Side-chain swaps in a nanobody against a HigA antitoxin

The surface this nanobody covered on its target, a HigA family addiction module antitoxin from Actinomycetes, ran from the N-terminal loop across an acidic helical stretch to a neighbouring helical patch with hydrophobic side chains and an arginine. Nothing here was measured: all structures and binding effects were computational predictions.

Target: MSDFAPIHPEEILATEFLAPLGINPYKLAQATHLDQTRIGQIIKGQRAVTATTALRLSRALGTSEMFWVNLQSRYDTEVAKESEHADLDSITPLVCAADEVAPTVKVSTKVARKPNLLRHK

Starting nanobody: QVQLQESGGGLVQAGSSLRLACAATGSTGKMRVAGWYRQAPGKQRGMVAIILEEGFIDYADSVKGRFTISRDNAKNTVYLQMNSLKPEDTATYYCHASLLGGGRSYRDGDHYWGQGTQVTVSS

Computed backbone of the complex, before any changes:
Amino acid sequence: MSDFAPIHPEEILATEFLAPLGINPYKLAQATHLDQTRIGQIIKGQRAVTATTALRLSRALGTSEMFWVNLQSRYDTEVAKESEHADLDSITPLVCAADEVAPTVKVSTKVARKPNLLRHK
Amino acid sequence: QVQLQESGGGLVQAGSSLRLACAATGSTGKMRVAGWYRQAPGKQRGMVAIILEEGFIDYADSVKGRFTISRDNAKNTVYLQMNSLKPEDTATYYCHASLLGGGRSYRDGDHYWGQGTQVTVSS
């Protein structure tokens, strides 16, 4: 359990790269070849860092190519762990460690039919 | 008052090693994120290495495999072990760190720079 809230990738972007290196959002948009709107949304924490955006940030900021996608994935995982902690702890493994009794599996047959009407003219 | 104090810079020959240290003095907070940046004359400052909580680490491609960042949370100190130094590593090296005092969010934490330590690598 972390003593602190997980750090959003945009906070790392702002405080460890943009501010220290004197890079304003306009310069970042130009260097990454991304719209200023997309950059603005990322900086405000309103848009997640996708793989393609992460690669562009890595090239512009001199990080490894996986840094930003891993940071985003780490953040998303920590948020989910905190919000779903009790339910996650209730999950019984289908695959047991050696020498443990295999869990009894109950099959759920909940299958939702998808609407198929996008083919209408 | 909280200050970051860098040490360990100097003049060395290519192939040598140096170990930089950055200690937070006057702090009551834990160091959450720390990093080393460098700036050579006529160039822009760039990230060299960064370490986050839980040991999430990154390096600039130019130093990967030669430099190692580490942290001692008990001493509020971050280190940069620099091996196989090259003349192109010559720069002023700056430490940047965020320390969490009374605030809980990263943005509410205090962010600090050191004054820089010179590393000069001669051929």
């Amino acid at each position: 359990m972390s003593d602190f809230a997980p750090i959003h990738p945009e906070e790392i972007l702002a405080t460890e790269f943009l501010a220290p290196l004197g890079i304003n959002p306009y310069k970042l948009a130009q260097a990454t070849h991304l719209d200023q709107t997309r950059i603005g949304q990322i900086i405000k924490g309103q848009r997640a860092v996708t793989a393609t955006t992460a690669l562009r940030l890595s090239r512009a900021l001199g990080t490894s190519e996986m840094f930003w996608v891993n940071l985003q994935s780490r953040y998303d995982t920590e948020v989910a762990k905190e919000s779903e902690h009790a339910d996650l702890d209730s999950i019984t493994p289908l695959v047991c460690a050696a020498d443990e009794v295999a869990p009894t599996v109950k099959v759920s047959t909940k299958v939702a039919r998808k609407p198929n009407l996008l083919r209408h003219k | 008052q909280v200050q970051l104090q860098e040490s360990g810079g100097g003049l060395v020959q290519a192939g040598s090693s140096l170990r930089l240290a950055c200690a937070a003095t006057g702090s009551t907070g834990k160091m959450r994120v720390a990093g080393w940046y460098r700036q050579a004359p006529g160039k822009q400052r760039g990230m060299v290495a960064i370490i986050l909580e839980e040991g999430f680490i990154d390096y600039a491609d130019s130093v990967k495999g030669r430099f190692t960042i580490s942290r001692d949370n008990a001493k509020n100190t971050v280190y940069l072990q620099m091996n196989s130094l090259k003349p192109e590593d010559t720069a002023t090296y700056y430490c940047h760190a965020s320390l969490l005092g009374g605030g809980r969010s990263y943005r509410d934490g205090d962010h600090y720079w050191g004054q820089g330590t010179q590393v000069t690598v001669s051929s």

Numbering is sequential along each chain, with no antibody scheme, and residues belong to the binder unless labelled as the target's. Each variant was built on the best design so far, called the reference, and only improvements were carried forward.

Predicted binding dropped with Glu54Leu/Tyr106Gln. Tyr106 in CDR3 had covered target Ile7, Glu11, Ile12 and Thr15 and hydrogen-bonded to target Glu16, whereas glutamine held no lasting contact. In CDR2, Leu54 traded a salt bridge to target Arg74 for a backbone hydrogen bond. Either loss could have mattered.

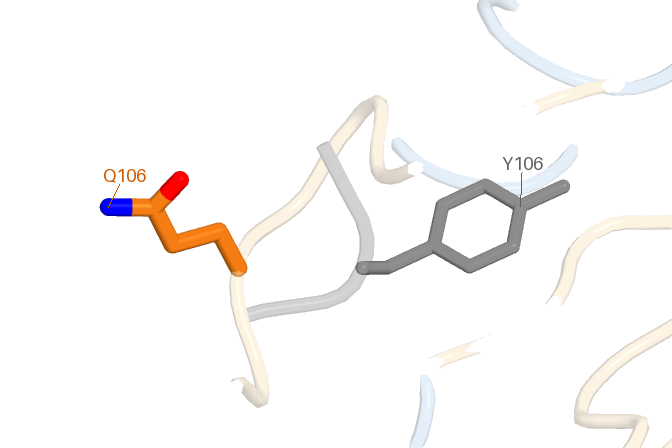
Tyr106Gln, with the old binder laid onto the new pose: old side chain gray, new one orange, and target residues, elsewhere blue, too distant to draw. Only one of the repeated predictions is pictured each time, with dashes for its possible hydrogen bonds; a bond that most other predictions lack is treated as absent in the text.

The prediction placed Glu54Asp/Arg107Gln about level with the reference. Asp54 kept the salt bridge to target Arg74 and touched target Phe4. Gln107 gave up arginine's contacts with target Glu10 and Glu11, but Arg32 formed a salt bridge to the latter, perhaps compensating.

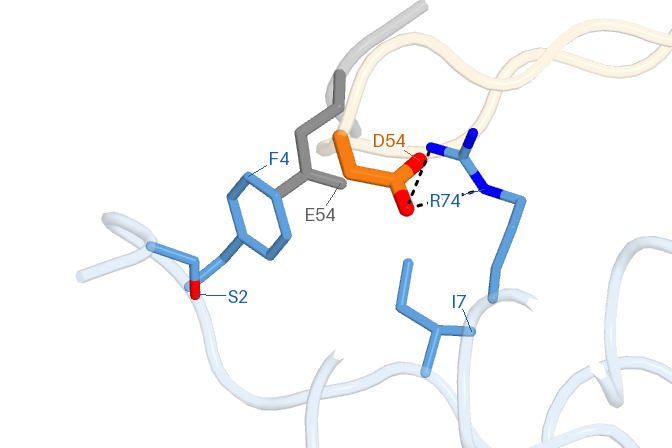
Glu54Asp with target Phe4, Ile7 and Arg74.

With Leu100Val/Arg107Lys, the nanobody was expected to bind about as strongly. Both CDR3 swaps preserved the local chemistry: valine still met target Phe4, and lysine retained the salt bridge to target Glu10 and the backbone hydrogen bond to target Glu11.

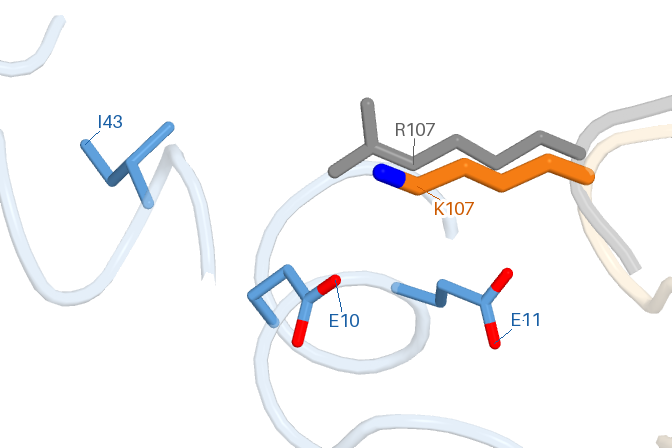
Arg107Lys with target Glu10, Glu11 and Ile43.

Modelled affinity after Arg32Ile/Phe56Met/Asp58Phe was greatly reduced. Ile32 in CDR1 lost target Ile7 and a hydrogen bond to the backbone of target Ala5. In CDR2, Met56 let go of target Phe67 and Leu71. Phe58 reached both, but could not replace aspartate's hydrogen bonds to target Ser64.

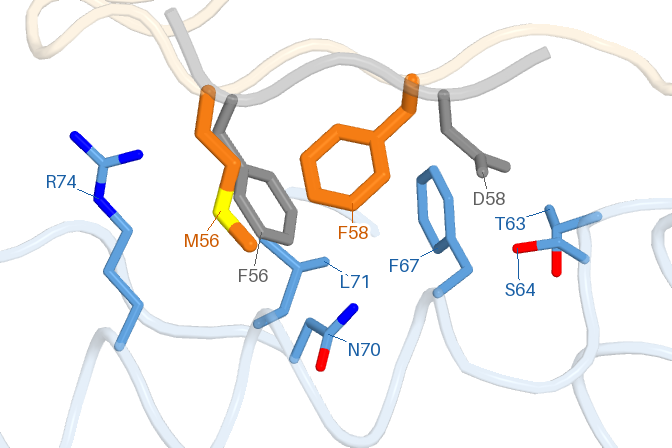
Asp58Phe and Phe56Met with target Ser64, Phe67, Asn70 and Leu71.

Computed binding rose with Leu52Val/Leu100Thr, which became the reference. The smaller side chains kept their respective partners, target Ile12 and Phe4. Elsewhere, Ile50 gained target Phe17, Phe56 gained target Arg74, and Arg104 bonded to the backbone of target Ser2. Trimming may have let these neighbours settle closer, though neither swap was tested alone.

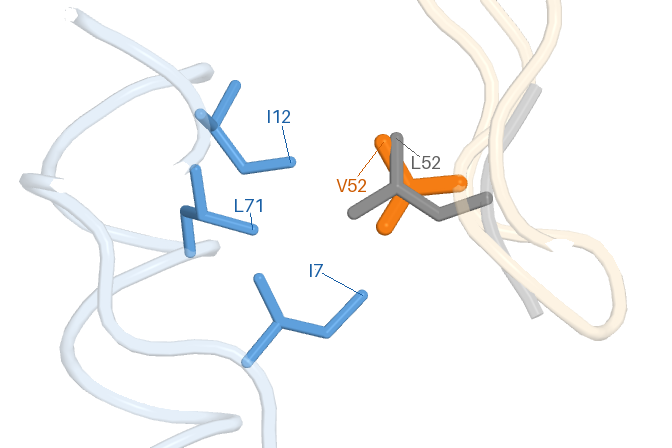
Leu52Val with target Ile7, Ile12 and Leu71.

Modelling put Asp58Leu/His96Gln/Arg107Lys below the reference. Leu58 touched target Phe17 and Thr63 but forfeited the hydrogen bonds to target Ser64. Gln96 kept a bond to target Glu16 while losing target Pro20. Lys107, unlike before, had no stable partner, so the salt bridges from that position went too.

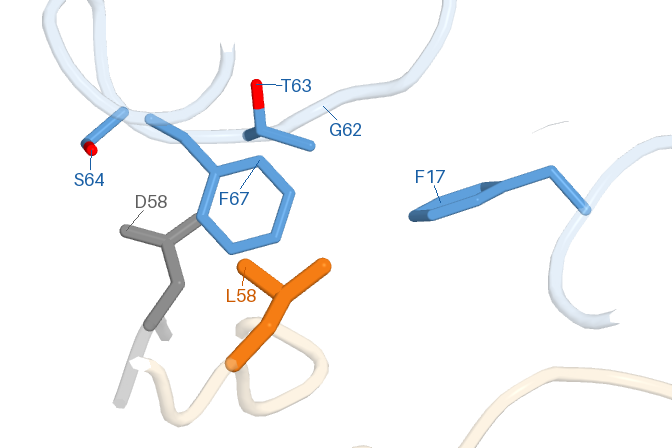
Asp58Leu with target Phe17, Thr63, Ser64 and Phe67.

Given Ile50Val/Arg104Val/Tyr106Val, the nanobody was predicted to bind about as well. Val50 only grazed the target, Val104 abandoned arginine's bonds along the target's N-terminal loop, and Val106 stayed against target Ile7 and Glu11 without reaching target Glu16. Framework Tyr37 picked up a hydrogen bond to that glutamate, but the contacts did not really explain why so much loss was tolerated.

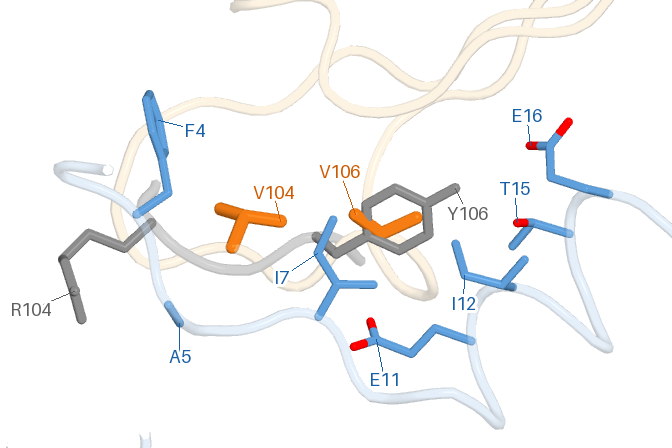
Tyr106Val and Arg104Val with target Phe4, Ala5, Ile7, Glu11 and Glu16.

Predicted affinity after Glu54Gln/Phe56Trp was reduced. Gln54 hydrogen-bonded to target Arg74, which glutamate had only brushed in this reference. Trp56 covered the same target residues as phenylalanine: Phe67, Asn70, Leu71 and Arg74. The contacts offered no clear cause, although lost charge or added bulk might have contributed.

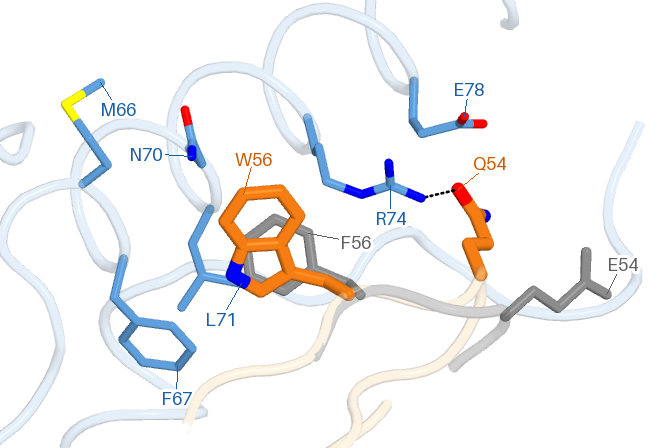
Phe56Trp and Glu54Gln with target Phe67, Asn70, Leu71 and Arg74.

Modelled binding stayed roughly level with Phe56Ile/His96Tyr. Isoleucine kept all of phenylalanine's partners, suggesting that this patch did not require an aromatic ring. Tyr96 replaced histidine's hydrogen bond to target Glu16 with one to the backbone of target Thr15.

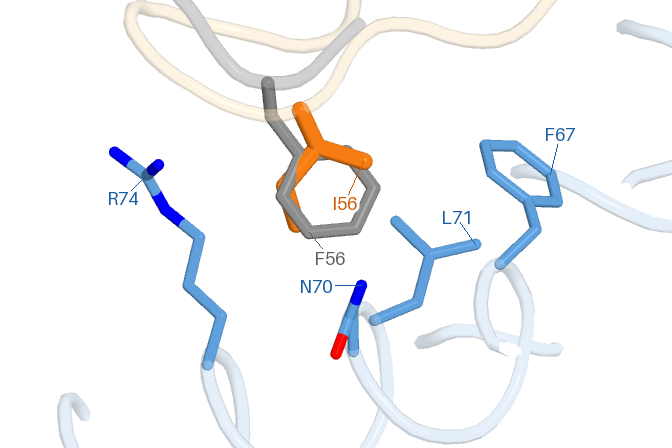
Phe56Ile with target Phe67, Asn70, Leu71 and Arg74.

The prediction ranked Ile50Ser/Arg104Tyr far below the reference. Ile50 had rested against target Glu16, Phe17 and Phe67, while Arg104 had held the target's N-terminal loop and paired with target Glu82. The variant could not be placed reliably, so its contacts were unknown. Since valines had been tolerated at both positions, serine's polarity or tyrosine's bulk seemed the likelier problem.

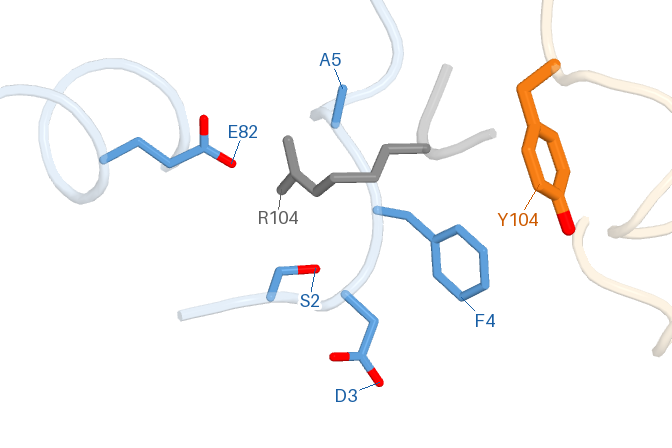
Arg104Tyr, laid onto the earlier design's pose, with target Ser2, Asp3, Phe4, Ala5 and Glu82.

Carrying Arg32Lys/Ile50Thr/Phe56His, the nanobody was expected to bind far less strongly. Again no trustworthy binding geometry emerged. Ile50 and Phe56 had both leaned on target Phe67, so more polar replacements plausibly suited that hydrophobic patch poorly. Lysine may also have failed to reproduce the Arg32 bond to target Ala5.

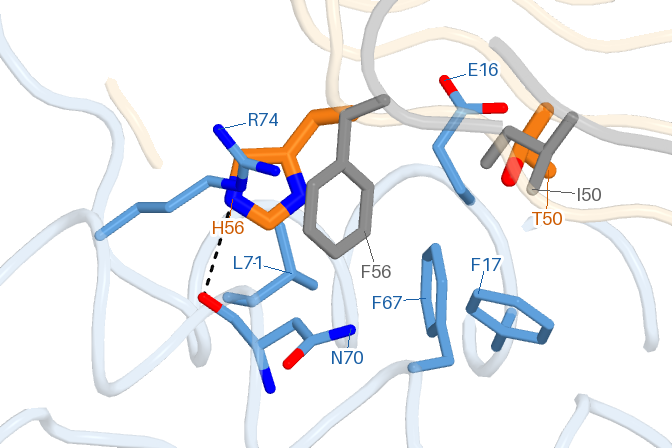
Phe56His and Ile50Thr with target Phe17, Phe67 and Leu71.

Computed affinity after Arg32Leu/Gly103Leu was lower. Like isoleucine earlier, Leu32 kept target Phe4 but lost target Ile7 and the hydrogen bond to target Ala5, which a hydrocarbon side chain cannot donate. Position 103 only skimmed target Phe4 before and after, although neighbouring Arg104 lost some polar contacts.

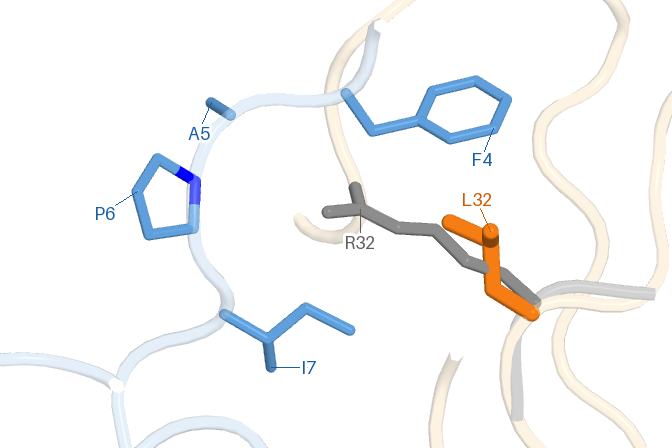
Arg32Leu with target Phe4, Ala5, Pro6 and Ile7.

Predicted binding rose with Glu53Asp/Gly102Pro/Ser105Thr, making this the new reference. Direct contacts did not explain it: residue 53 remained at the fringe of target Ile7 and Arg74, and neither Pro102 nor Thr105 touched the target consistently. Elsewhere, Lys30 gained target Phe4 and Tyr106 gained target Ile12. Replacing flexible glycine with proline may have steadied CDR3, but that swap was not isolated.

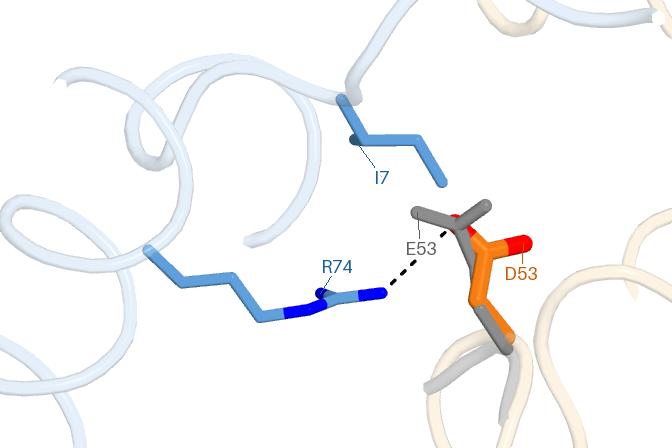
Glu53Asp with target Ile7 and Arg74.

Modelling placed Val33Met/Phe56Ile/Tyr106Val below the reference. Met33 added contact with target Ile12, Ile56 kept phenylalanine's partners, and Val106 lost target Ile12, Thr15 and Glu16. Framework contacts with target Leu21 and Thr63 also slipped. The last two swaps had each appeared in neutral variants, which suggested that either the larger Met33 or the combination was responsible.

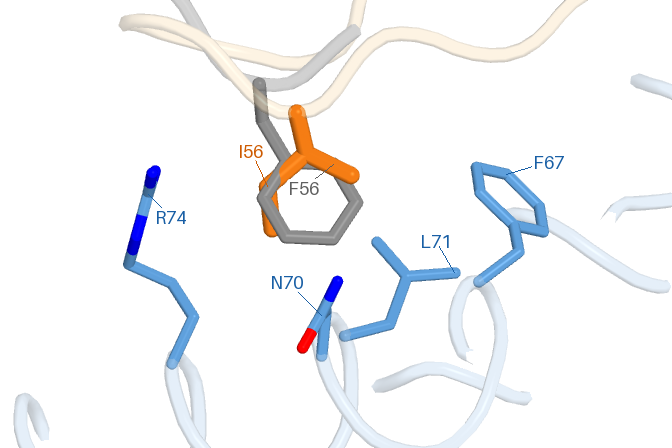
Phe56Ile with target Phe67, Asn70, Leu71 and Arg74.

With Gly55Asp/Tyr106Leu, the nanobody was predicted to bind more strongly, and both swaps joined the reference. Where glycine had made no lasting contact, Asp55 formed a salt bridge to target Arg74. Leu106 gave up tyrosine's bond to target Glu16 but gained a backbone bond to target Glu11 and, unlike valine, covered both target Ile7 and Ile12. The charge pair, the aliphatic fit or both could have helped.

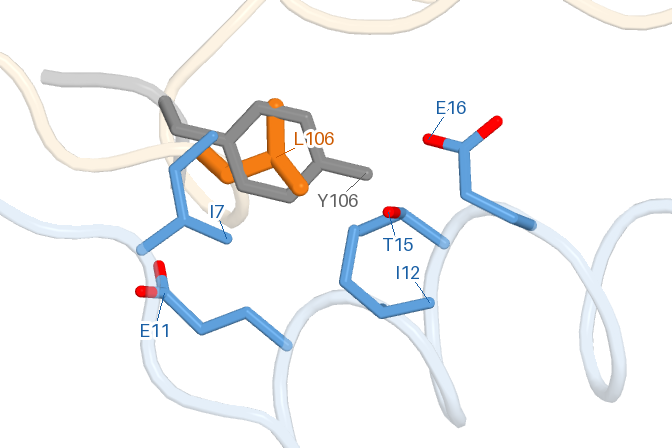
Tyr106Leu with target Ile7, Glu11, Ile12 and Glu16.

Expected affinity after Val33Arg/Asp58Tyr was sharply reduced. Arg33 left target Glu16 for target Thr15, placing a long, charged side chain beside target Ile12. Tyr58 bonded to the backbone of target Gly62 and Ser64 but lost aspartate's bond to the serine side chain. Framework Arg45 and Met47 also lost contacts, as though the added bulk had pushed that edge away.

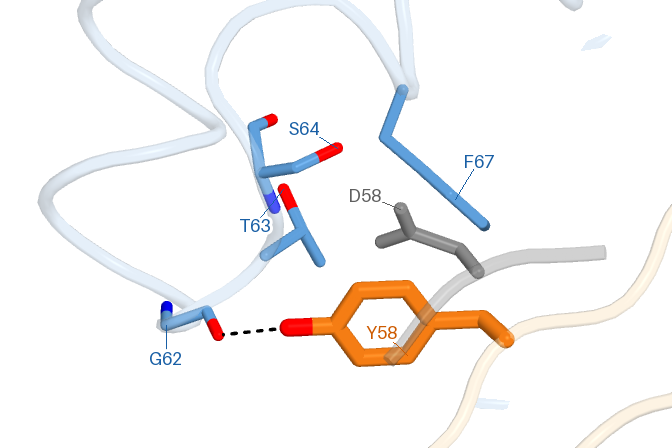
Asp58Tyr with target Gly62, Thr63, Ser64 and Phe67.

Computed binding dropped steeply with Val52Asp/Tyr59His/Leu106Trp. Asp52 gained a salt bridge to target Arg74 but left target Ile12. Trp106 shifted off target Ile7 and Ile12 toward target Glu10, Ala14 and Thr15, while position 59 stayed marginal. Losing hydrophobic cover over the target's isoleucines probably outweighed the new charge pairing.

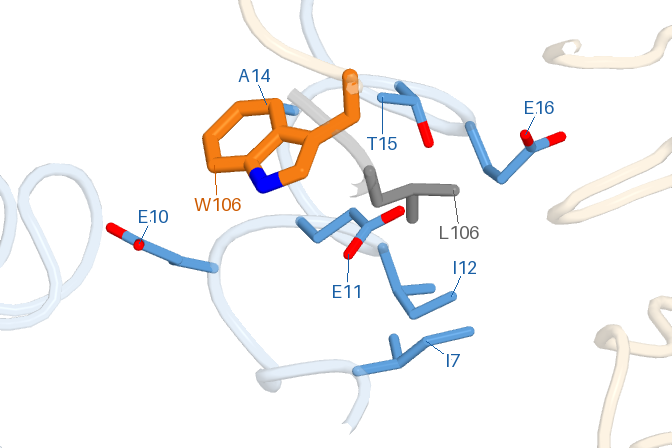
Leu106Trp with target Ile7, Glu10, Glu11, Ile12, Ala14 and Thr15.

The best design overall carried Leu52Val/Glu53Asp/Gly55Asp/Leu100Thr/Gly102Pro/Ser105Thr/Tyr106Leu. It was predicted to bind far better than the starting nanobody, with a confidently modelled interface.

Final nanobody: QVQLQESGGGLVQAGSSLRLACAATGSTGKMRVAGWYRQAPGKQRGMVAIIVDEDFIDYADSVKGRFTISRDNAKNTVYLQMNSLKPEDTATYYCHASLTGPGRTLRDGDHYWGQGTQVTVSS

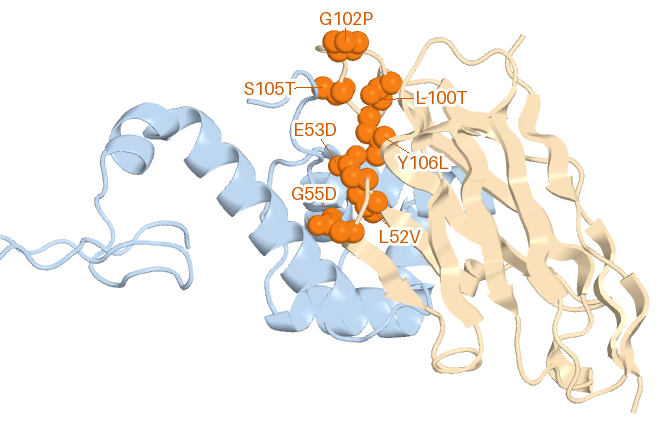
The final complex, with the target pale blue, the binder pale orange and side chains that differ from the start as orange spheres.

For this target, the predictions favored a hydrophobic centre of moderate bulk: Val33, Val52 and Leu106 around target Ile12, and Ile50 and Phe56 over target Phe17, Phe67 and Leu71. Valine at 50 and isoleucine at 56 were tolerated in some combinations. Around that centre, they favored Arg32 bonding to the backbone of target Ala5, Asp58 bonding to target Ser64, and Asp53 and Asp55 pairing with target Arg74. Pro102 ended up against the target's N-terminal loop, while positions 96, 100 and 107 accepted some variation.

The predictions disfavored polar or charged residues in the hydrophobic centre, larger residues at 33, tryptophan at 56 or 106, and every tested replacement of Arg32 or Asp58. Because the swaps always came in groups, these preferences were inferences from combinations.